Target, a Fis family transcriptional regulator: MKALGKREMGRLERELVACLTDACETAKAEIVGFSWLTHRLDPEDFPGSLRITWVFEQEADKAAAVAGDAKARMLALTCQALDHAGIQLDHPAWHVRYDSEEACARVHGGDWGKRLQGH

Starting minibinder, 65 residues: LSRREYEELRERVVREYPRLLERFKRQFGGEPIIVILGNSLILIFKDSVVIIPSSPETIEIIEEL

In silico complex, binder last:
Amino acid sequence: MKALGKREMGRLERELVACLTDACETAKAEIVGFSWLTHRLDPEDFPGSLRITWVFEQEADKAAAVAGDAKARMLALTCQALDHAGIQLDHPAWHVRYDSEEACARVHGGDWGKRLQGH
Amino acid sequence: LSRREYEELRERVVREYPRLLERFKRQFGGEPIIVILGNSLILIFKDSVVIIPSSPETIEIIEEL
Repeated sequence: MKALGKREMGRLERELVACLTDACETAKAEIVGFSWLTHRLDPEDFPGSLRITWVFEQEADKAAAVAGDAKARMLALTCQALDHAGIQLDHPAWHVRYDSEEACARVHGGDWGKRLQGH
Repeated sequence: LSRREYEELRERVVREYPRLLERFKRQFGGEPIIVILGNSLILIFKDSVVIIPSSPETIEIIEEL
């Protein structure tokens, strides 16, 4: 699935939003310190440009989640959402990021626009 | 949603969560499309989508930033 028309890509993105919302509600009930999720994509490079960021309030909670069982859970929930939406990625884990409000405040003054720019 | 229903939804979100909305508008640039799915608040920007689950408690935390 490399090149899609604007209409079909819009449909897939809408379905992804619905599926990631379910994933977020599940994770909110299970994962300490998880706050909100954001995703970005470039329509010129779909689905390869897709980036999904799980945002925690505090860096300590993010670090604990990433070091423990919650990392695999967040990746599994992301993969389930992608599968349900019909989006195939060769390496889904490369498209998933974990971050915190605390780190964004410290390093980028709370500006998520700057924080989410690629490296 | 019809145009009227969407405008009523948007006015409700703006009234209930003005600080949260202003924060994300500033940080993601521009006016988002606002969607409610169950208890989740979803803000759709040009290049990004923000999903805020289980709105009241999460929104209070986000607004304290």

The site centred on target strand S35–R40, with a helical face including V17, T21, C24 and E25 on one side, and E101, W112 and L116 on the other. The binder's third strand paired with that target strand through the backbones of V49 and I51, while its first helix rested against target W36 and W112. All structures and binding effects here were computed, and none was measured.

Round 1 tried Q27R, for a predicted loss against the starting baseline. In the binder's first helix, glutamine had hydrogen-bonded to the backbone of target G110. Arginine traded that bond for a salt bridge to target E101 and stayed against W112. Binder T58, I61 and I62 lost their contacts, so the new charge pair may have come at a cost to the wider fit.

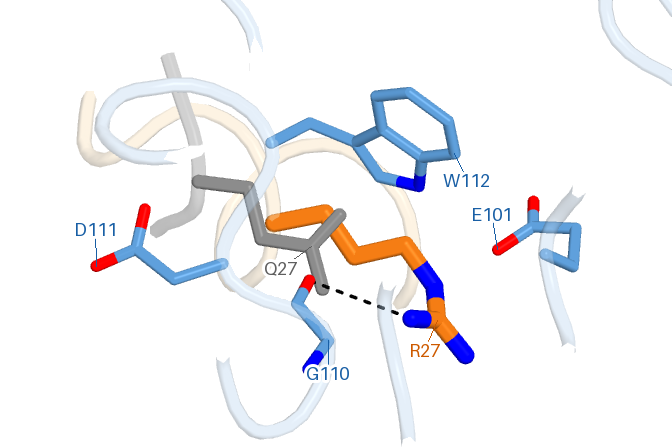
Q27R with target E101, G110, D111 and W112, showing the old side chain in gray, the new one in orange and target residues in blue. Dashes in these pictures mark polar contacts in a single prediction; the text counts only contacts that most of the models share.

Round 2 tested T58V, and the predicted effect was neutral. Valine lacks threonine's hydroxyl, and the hydrogen bond from this second-helix position to target K28 disappeared, as did the contacts of binder I61, I62 and L65. This end of the binder seemed to contribute little. The change was not kept.

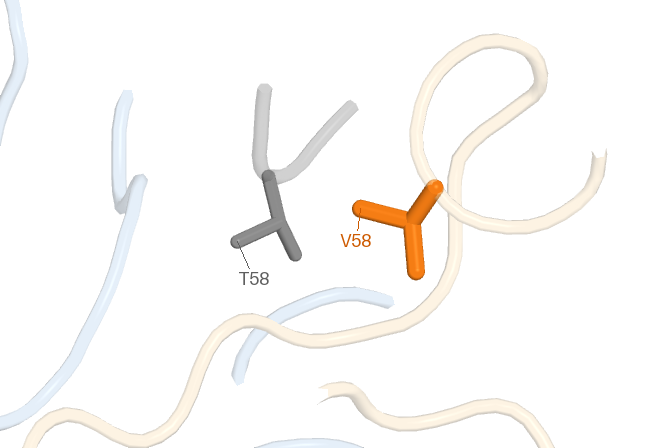
T58V, with the old binder laid onto the new pose and no target residue close enough to draw.

In round 3, L65K left predicted binding about level. The binder's terminal leucine had leaned on target E101. Lysine, despite its complementary charge, found no lasting partner, which suggested that the original contact was dispensable. The baseline stood.

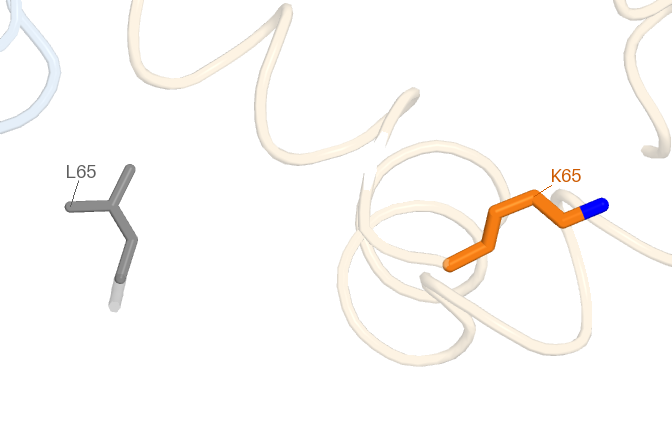
L65K, with the old binder superimposed on the new pose and no target residue in drawing range.

Round 4 combined L1M/D47E and gave a predicted gain. Neither residue at binder position 1 engaged the target steadily. In the loop before the third strand, aspartate had only grazed target H39, R40 and L41, whereas glutamate formed a salt bridge with R40. The reach of an extra methylene was the likely explanation, although neither change was tested alone. Both entered the baseline.

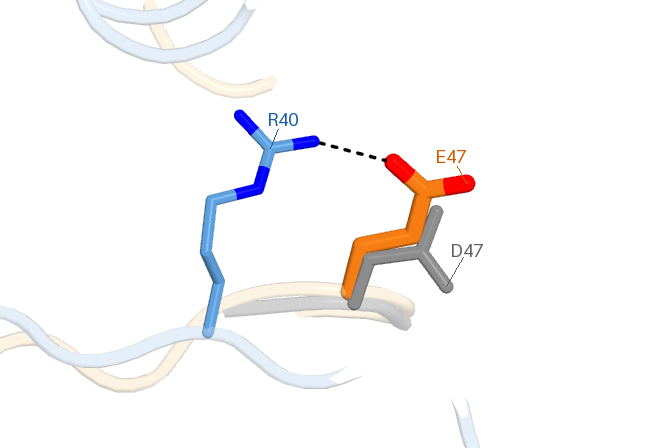
D47E with target R40.

F28W/S48G, in round 5, made no appreciable predicted difference. Tryptophan in the binder's first helix preserved phenylalanine's contacts with target W36, W112 and L116 and added T38. Binder loop position 48 merely brushed the target strand as either serine or glycine. There appeared to be room for a larger ring, but the pair was not adopted.

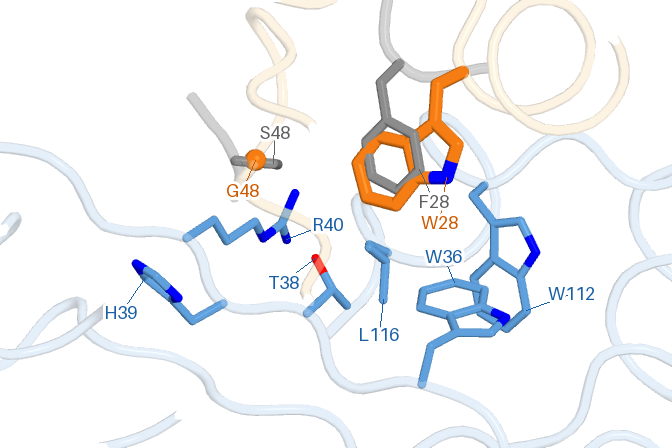
F28W/S48G with target W36, T38, H39, R40, W112 and L116.

Round 6 introduced I51W/I52L, and the predicted effect was strongly negative. In the binder's third strand, I51 had nestled against target L20, T21 and C24. Tryptophan spread to target V17, L37, T38 and H39 and added hydrogen bonds, while binder L52 settled against target W36. Binder S54, however, lost its bonds to target E25. The bulky indole may have strained the fit, though its effect could not be separated from the leucine's.

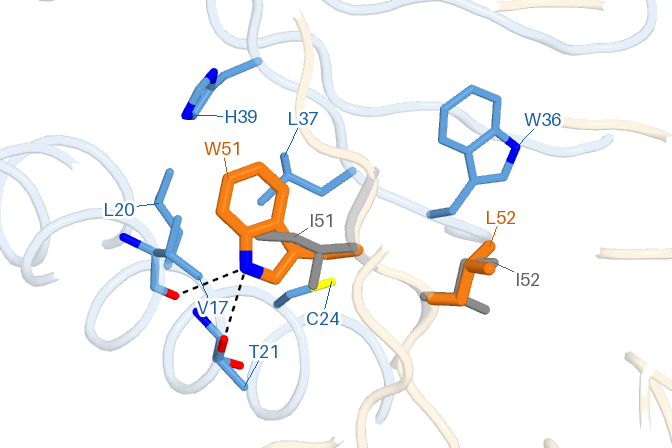
I51W/I52L with target V17, L20, T21, C24, W36, L37 and H39.

In round 7, Q27V/I42L produced a large predicted loss. Valine still lay against target W112 but lacked glutamine's hydrogen bonds to G110 and G113. On the binder's second strand, leucine hardly reached target V17 and T21, where isoleucine had packed. Binder F28 also parted from both target tryptophans, so loosening on either flank could have contributed.

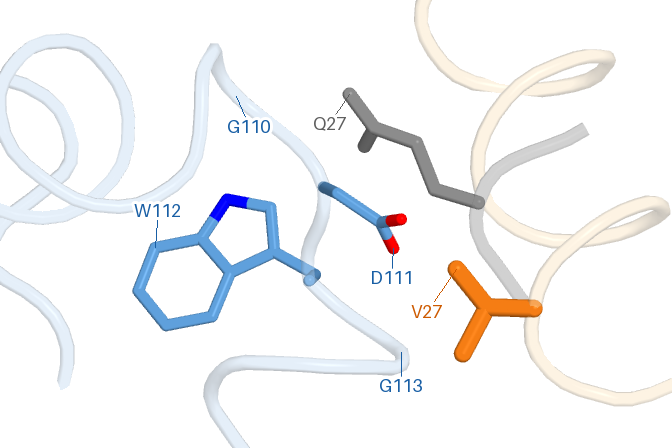
Q27V with target G110, D111, W112 and G113.

Round 8 returned to T58V, and on this baseline the predicted effect was positive. Threonine had been touching target S35, while valine made no persistent contact. Elsewhere, binder Q27 gained hydrogen bonds to target E101 and the W112 backbone. A small shift in pose was possible, but the local contacts did not explain the difference from round 2. V58 was carried forward.

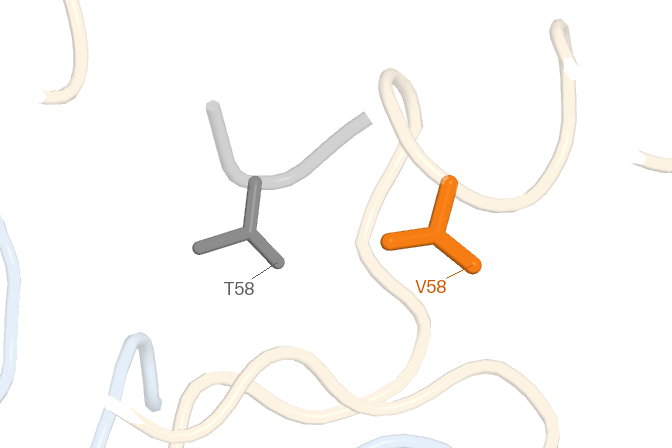
T58V, with the old binder overlaid on the new pose and no target residue near enough to show.

Round 9 paired I33T/E63K, for a predicted gain. These positions, in the binder's first strand and second helix, had no stable target contact before or after. Hydrogen bonding to target E25 shifted from binder S54 to the backbones of binder N39 and S40. Any benefit was presumably indirect and could not be assigned to one change. Both joined the baseline.

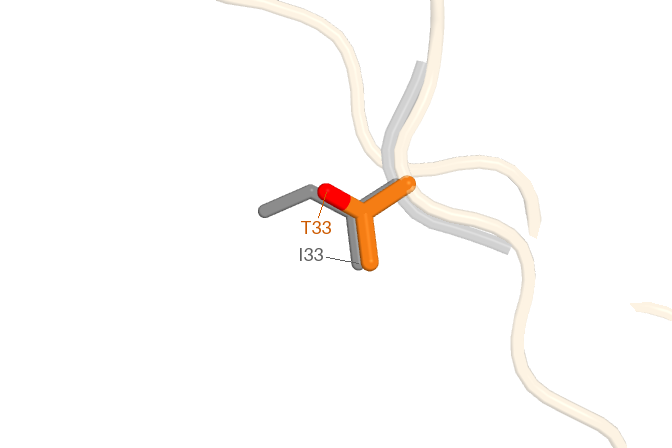
I33T, with no target residue close enough to draw.

For S48H/I51Y in round 10, the predicted effect was negative. Histidine reached from the binder loop to target R40, and tyrosine touched more of the target than isoleucine had, hydrogen-bonding to H39. Meanwhile, binder Q27 lost its bonds to target E101 and W112, and binder F28 left target W36. As in round 6, a large ring at binder position 51 may have disturbed contacts elsewhere.

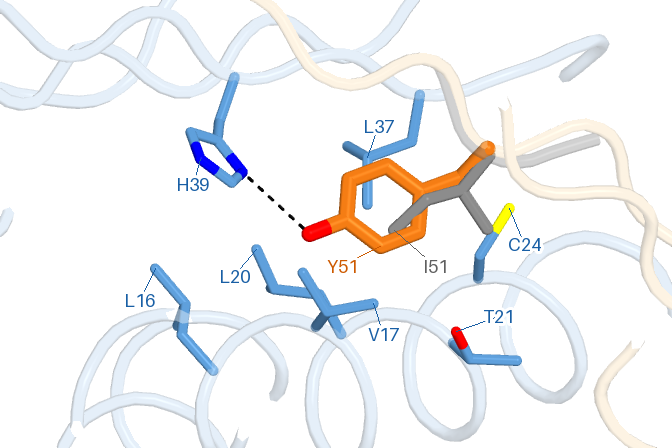
I51Y with target L16, V17, L20, T21, C24, L37 and H39.

Round 11 tried Q27R/I51V and showed a large predicted loss. Arginine again paired with target E101, but binder R23 lost its own bridge to that residue, suggesting competition for one carboxylate. The smaller valine kept the strand pairing but no longer reached target L20. Either change could have contributed.

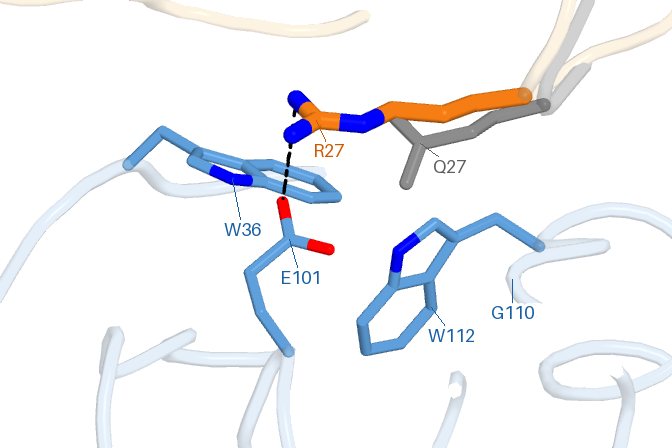
Q27R with target W36, E101, G110 and W112.

E47F/S54P followed in round 12, with a strongly negative predicted effect. Phenylalanine could not replace glutamate's salt bridge to target R40 and only skimmed the surface. Proline, in the loop after the binder's third strand, gained contact with target E25. The missing charge pair was a plausible cause, as was proline's restriction of the backbone.

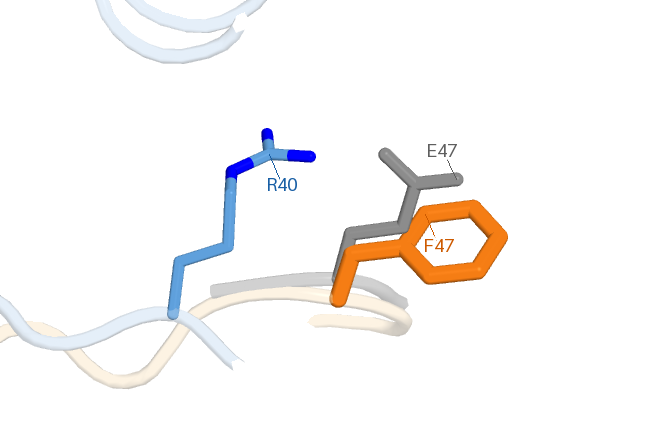
E47F with target R40.

Round 13 tested Q27L, which was predicted to bind about as well as the baseline. Leucine gave up the hydrogen bond to target E101 but touched G110 and retained both the packing and the backbone bond with W112. A polar side chain therefore seemed optional here. The baseline kept glutamine.

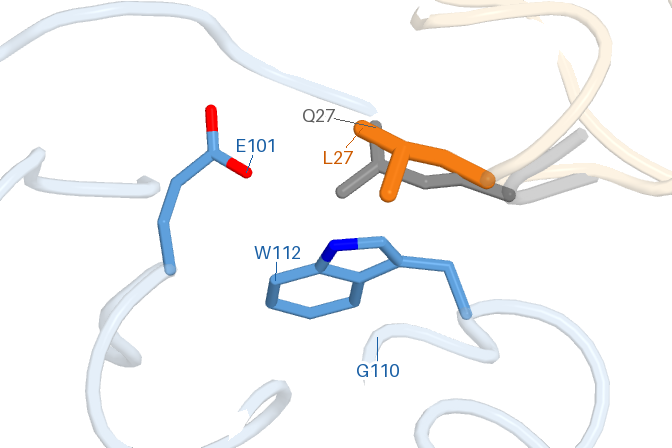
Q27L with target E101, G110 and W112.

In round 14, F28K/P53K led to a large predicted loss. Binder F28 had sat among target W36, W112 and L116, and binder P53 against target C24, E25 and K28. The variant could not be placed reliably, so its contacts were unknown. Putting flexible, charged lysines at two packing positions probably undermined the interface.

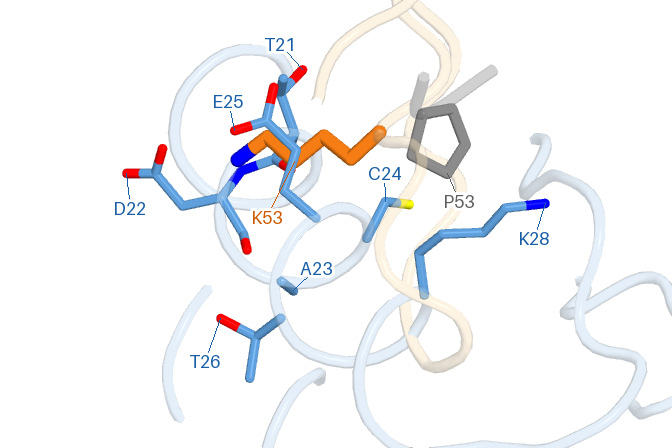
P53K, with the variant laid onto the earlier design's pose, beside target T21, D22, A23, C24, E25, T26 and K28.

Round 15 made the changes F24Y/V50A, and the predicted loss was large. Both positions, in the binder's first helix and third strand, still touched target W36. However, binder R23 lost its bridge to target E101, and binder N39 and S40 lost their backbone bonds to target E25. An added hydroxyl and a shorter side chain may have made a poorer hydrophobic seat for the tryptophan.

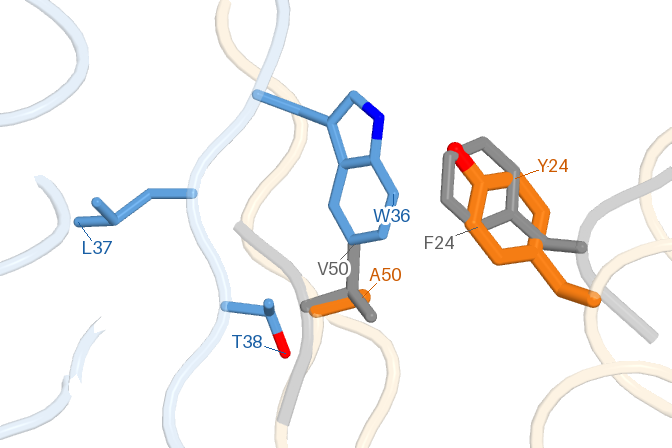
F24Y/V50A with target W36, L37 and T38.

I42H, tested alone in round 16, had a strongly negative predicted effect. In this baseline, isoleucine made only glancing contact with target V17 and T21. Histidine hydrogen-bonded to T21, while target E25 exchanged its backbone partners, binder N39 and S40, for binder S54. A polar ring seemed to suit this second-strand position poorly, despite the new bond.

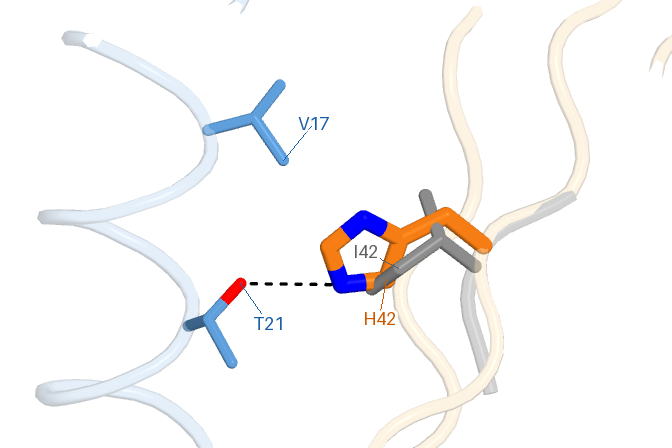
I42H with target V17 and T21.

Round 17 tried I62L, with essentially no predicted effect. Neither isomer held a contact with the target from this second-helix position, consistent with a conservative swap outside the interface. The baseline was unchanged.

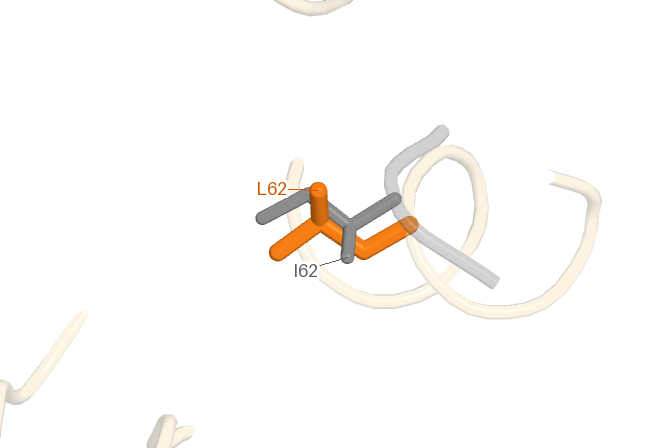
I62L, with no target residue near enough to show.

With R23I/N39V, round 18 gave a large predicted loss. Arginine in the binder's first helix had formed salt bridges with target E57 and E101, and isoleucine offered nothing in their place. With valine in the loop, binder positions 39 and 40 lost their backbone bonds to target E25. Polar anchors on both flanks were affected together, leaving their shares uncertain.

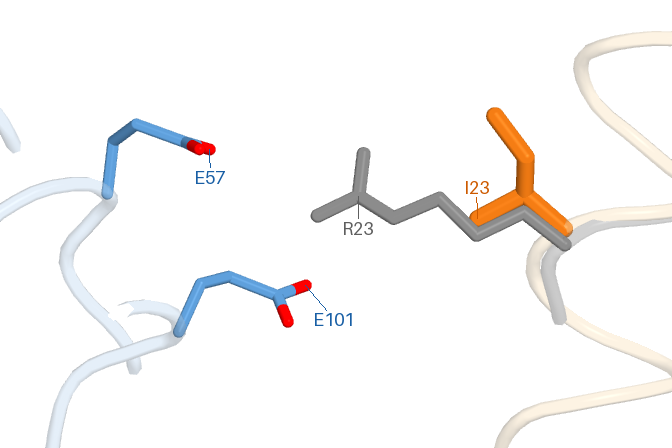
R23I with target E57 and E101.

Round 19 tested R23K/Q27R, and the predicted effect was strongly negative. Lysine kept the positive charge but held neither target E57 nor E101, while binder R27 took up a bridge to the latter. The backbone bonds from binder N39 and S40 to target E25 also went. Arginine's reach and broad guanidinium group may have mattered at position 23, although Q27R had been unfavorable by itself in round 1.

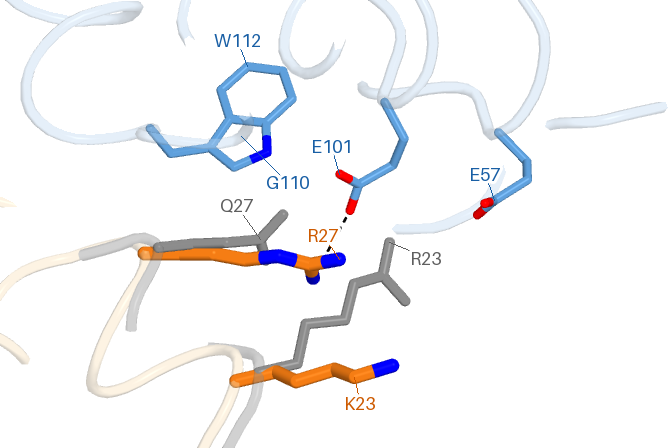
R23K/Q27R with target E57, E101, G110 and W112.

The best design was the baseline set in round 9, carrying L1M/I33T/D47E/T58V/E63K. It showed a large predicted gain over the start, and its interface was modelled with confidence.

Final sequence: MSRREYEELRERVVREYPRLLERFKRQFGGEPTIVILGNSLILIFKESVVIIPSSPEVIEIIKEL

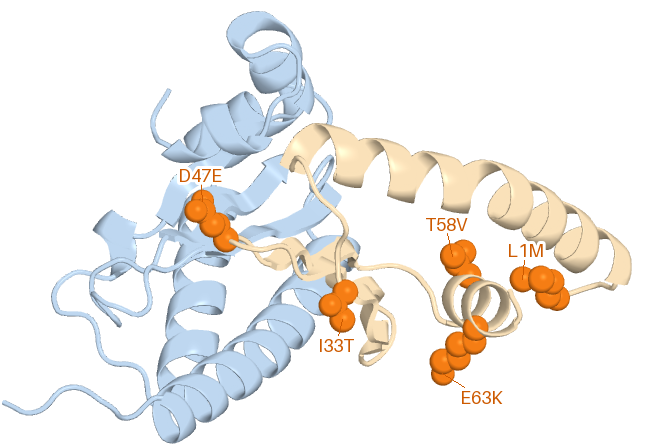
The whole final complex, with the target in pale blue, the binder in pale orange and side chains that differ from the start as orange spheres.

Taken together, the predictions favored a binder strand paired with target L37–H39 through V49 and I51, with a medium-sized aliphatic side chain at 51 and proline at 53 against the target helix. Binder L37 lay against the same helix, and isoleucine was the preferred residue at nearby position 42. Around target W36, the favored designs kept hydrophobic binder F24, F28 and V50, with glutamine or leucine at 27 against target W112. The preferred polar anchors were binder R23 for target E57 and E101, binder E47 for target R40, and binder N39 and S40 for target E25.

The predictions disfavored arginine at binder position 27 and histidine at 42, each tested alone. On the weaker evidence of paired changes, they also argued against enlarging or shrinking binder I51, replacing R23 or E47, combining tyrosine at 24 with alanine at 50, and placing lysines at 28 and 53. Extra contacts often came without a predicted gain, while some changes outside the interface helped, so the predictions favored preserving the central fit and varying its surroundings.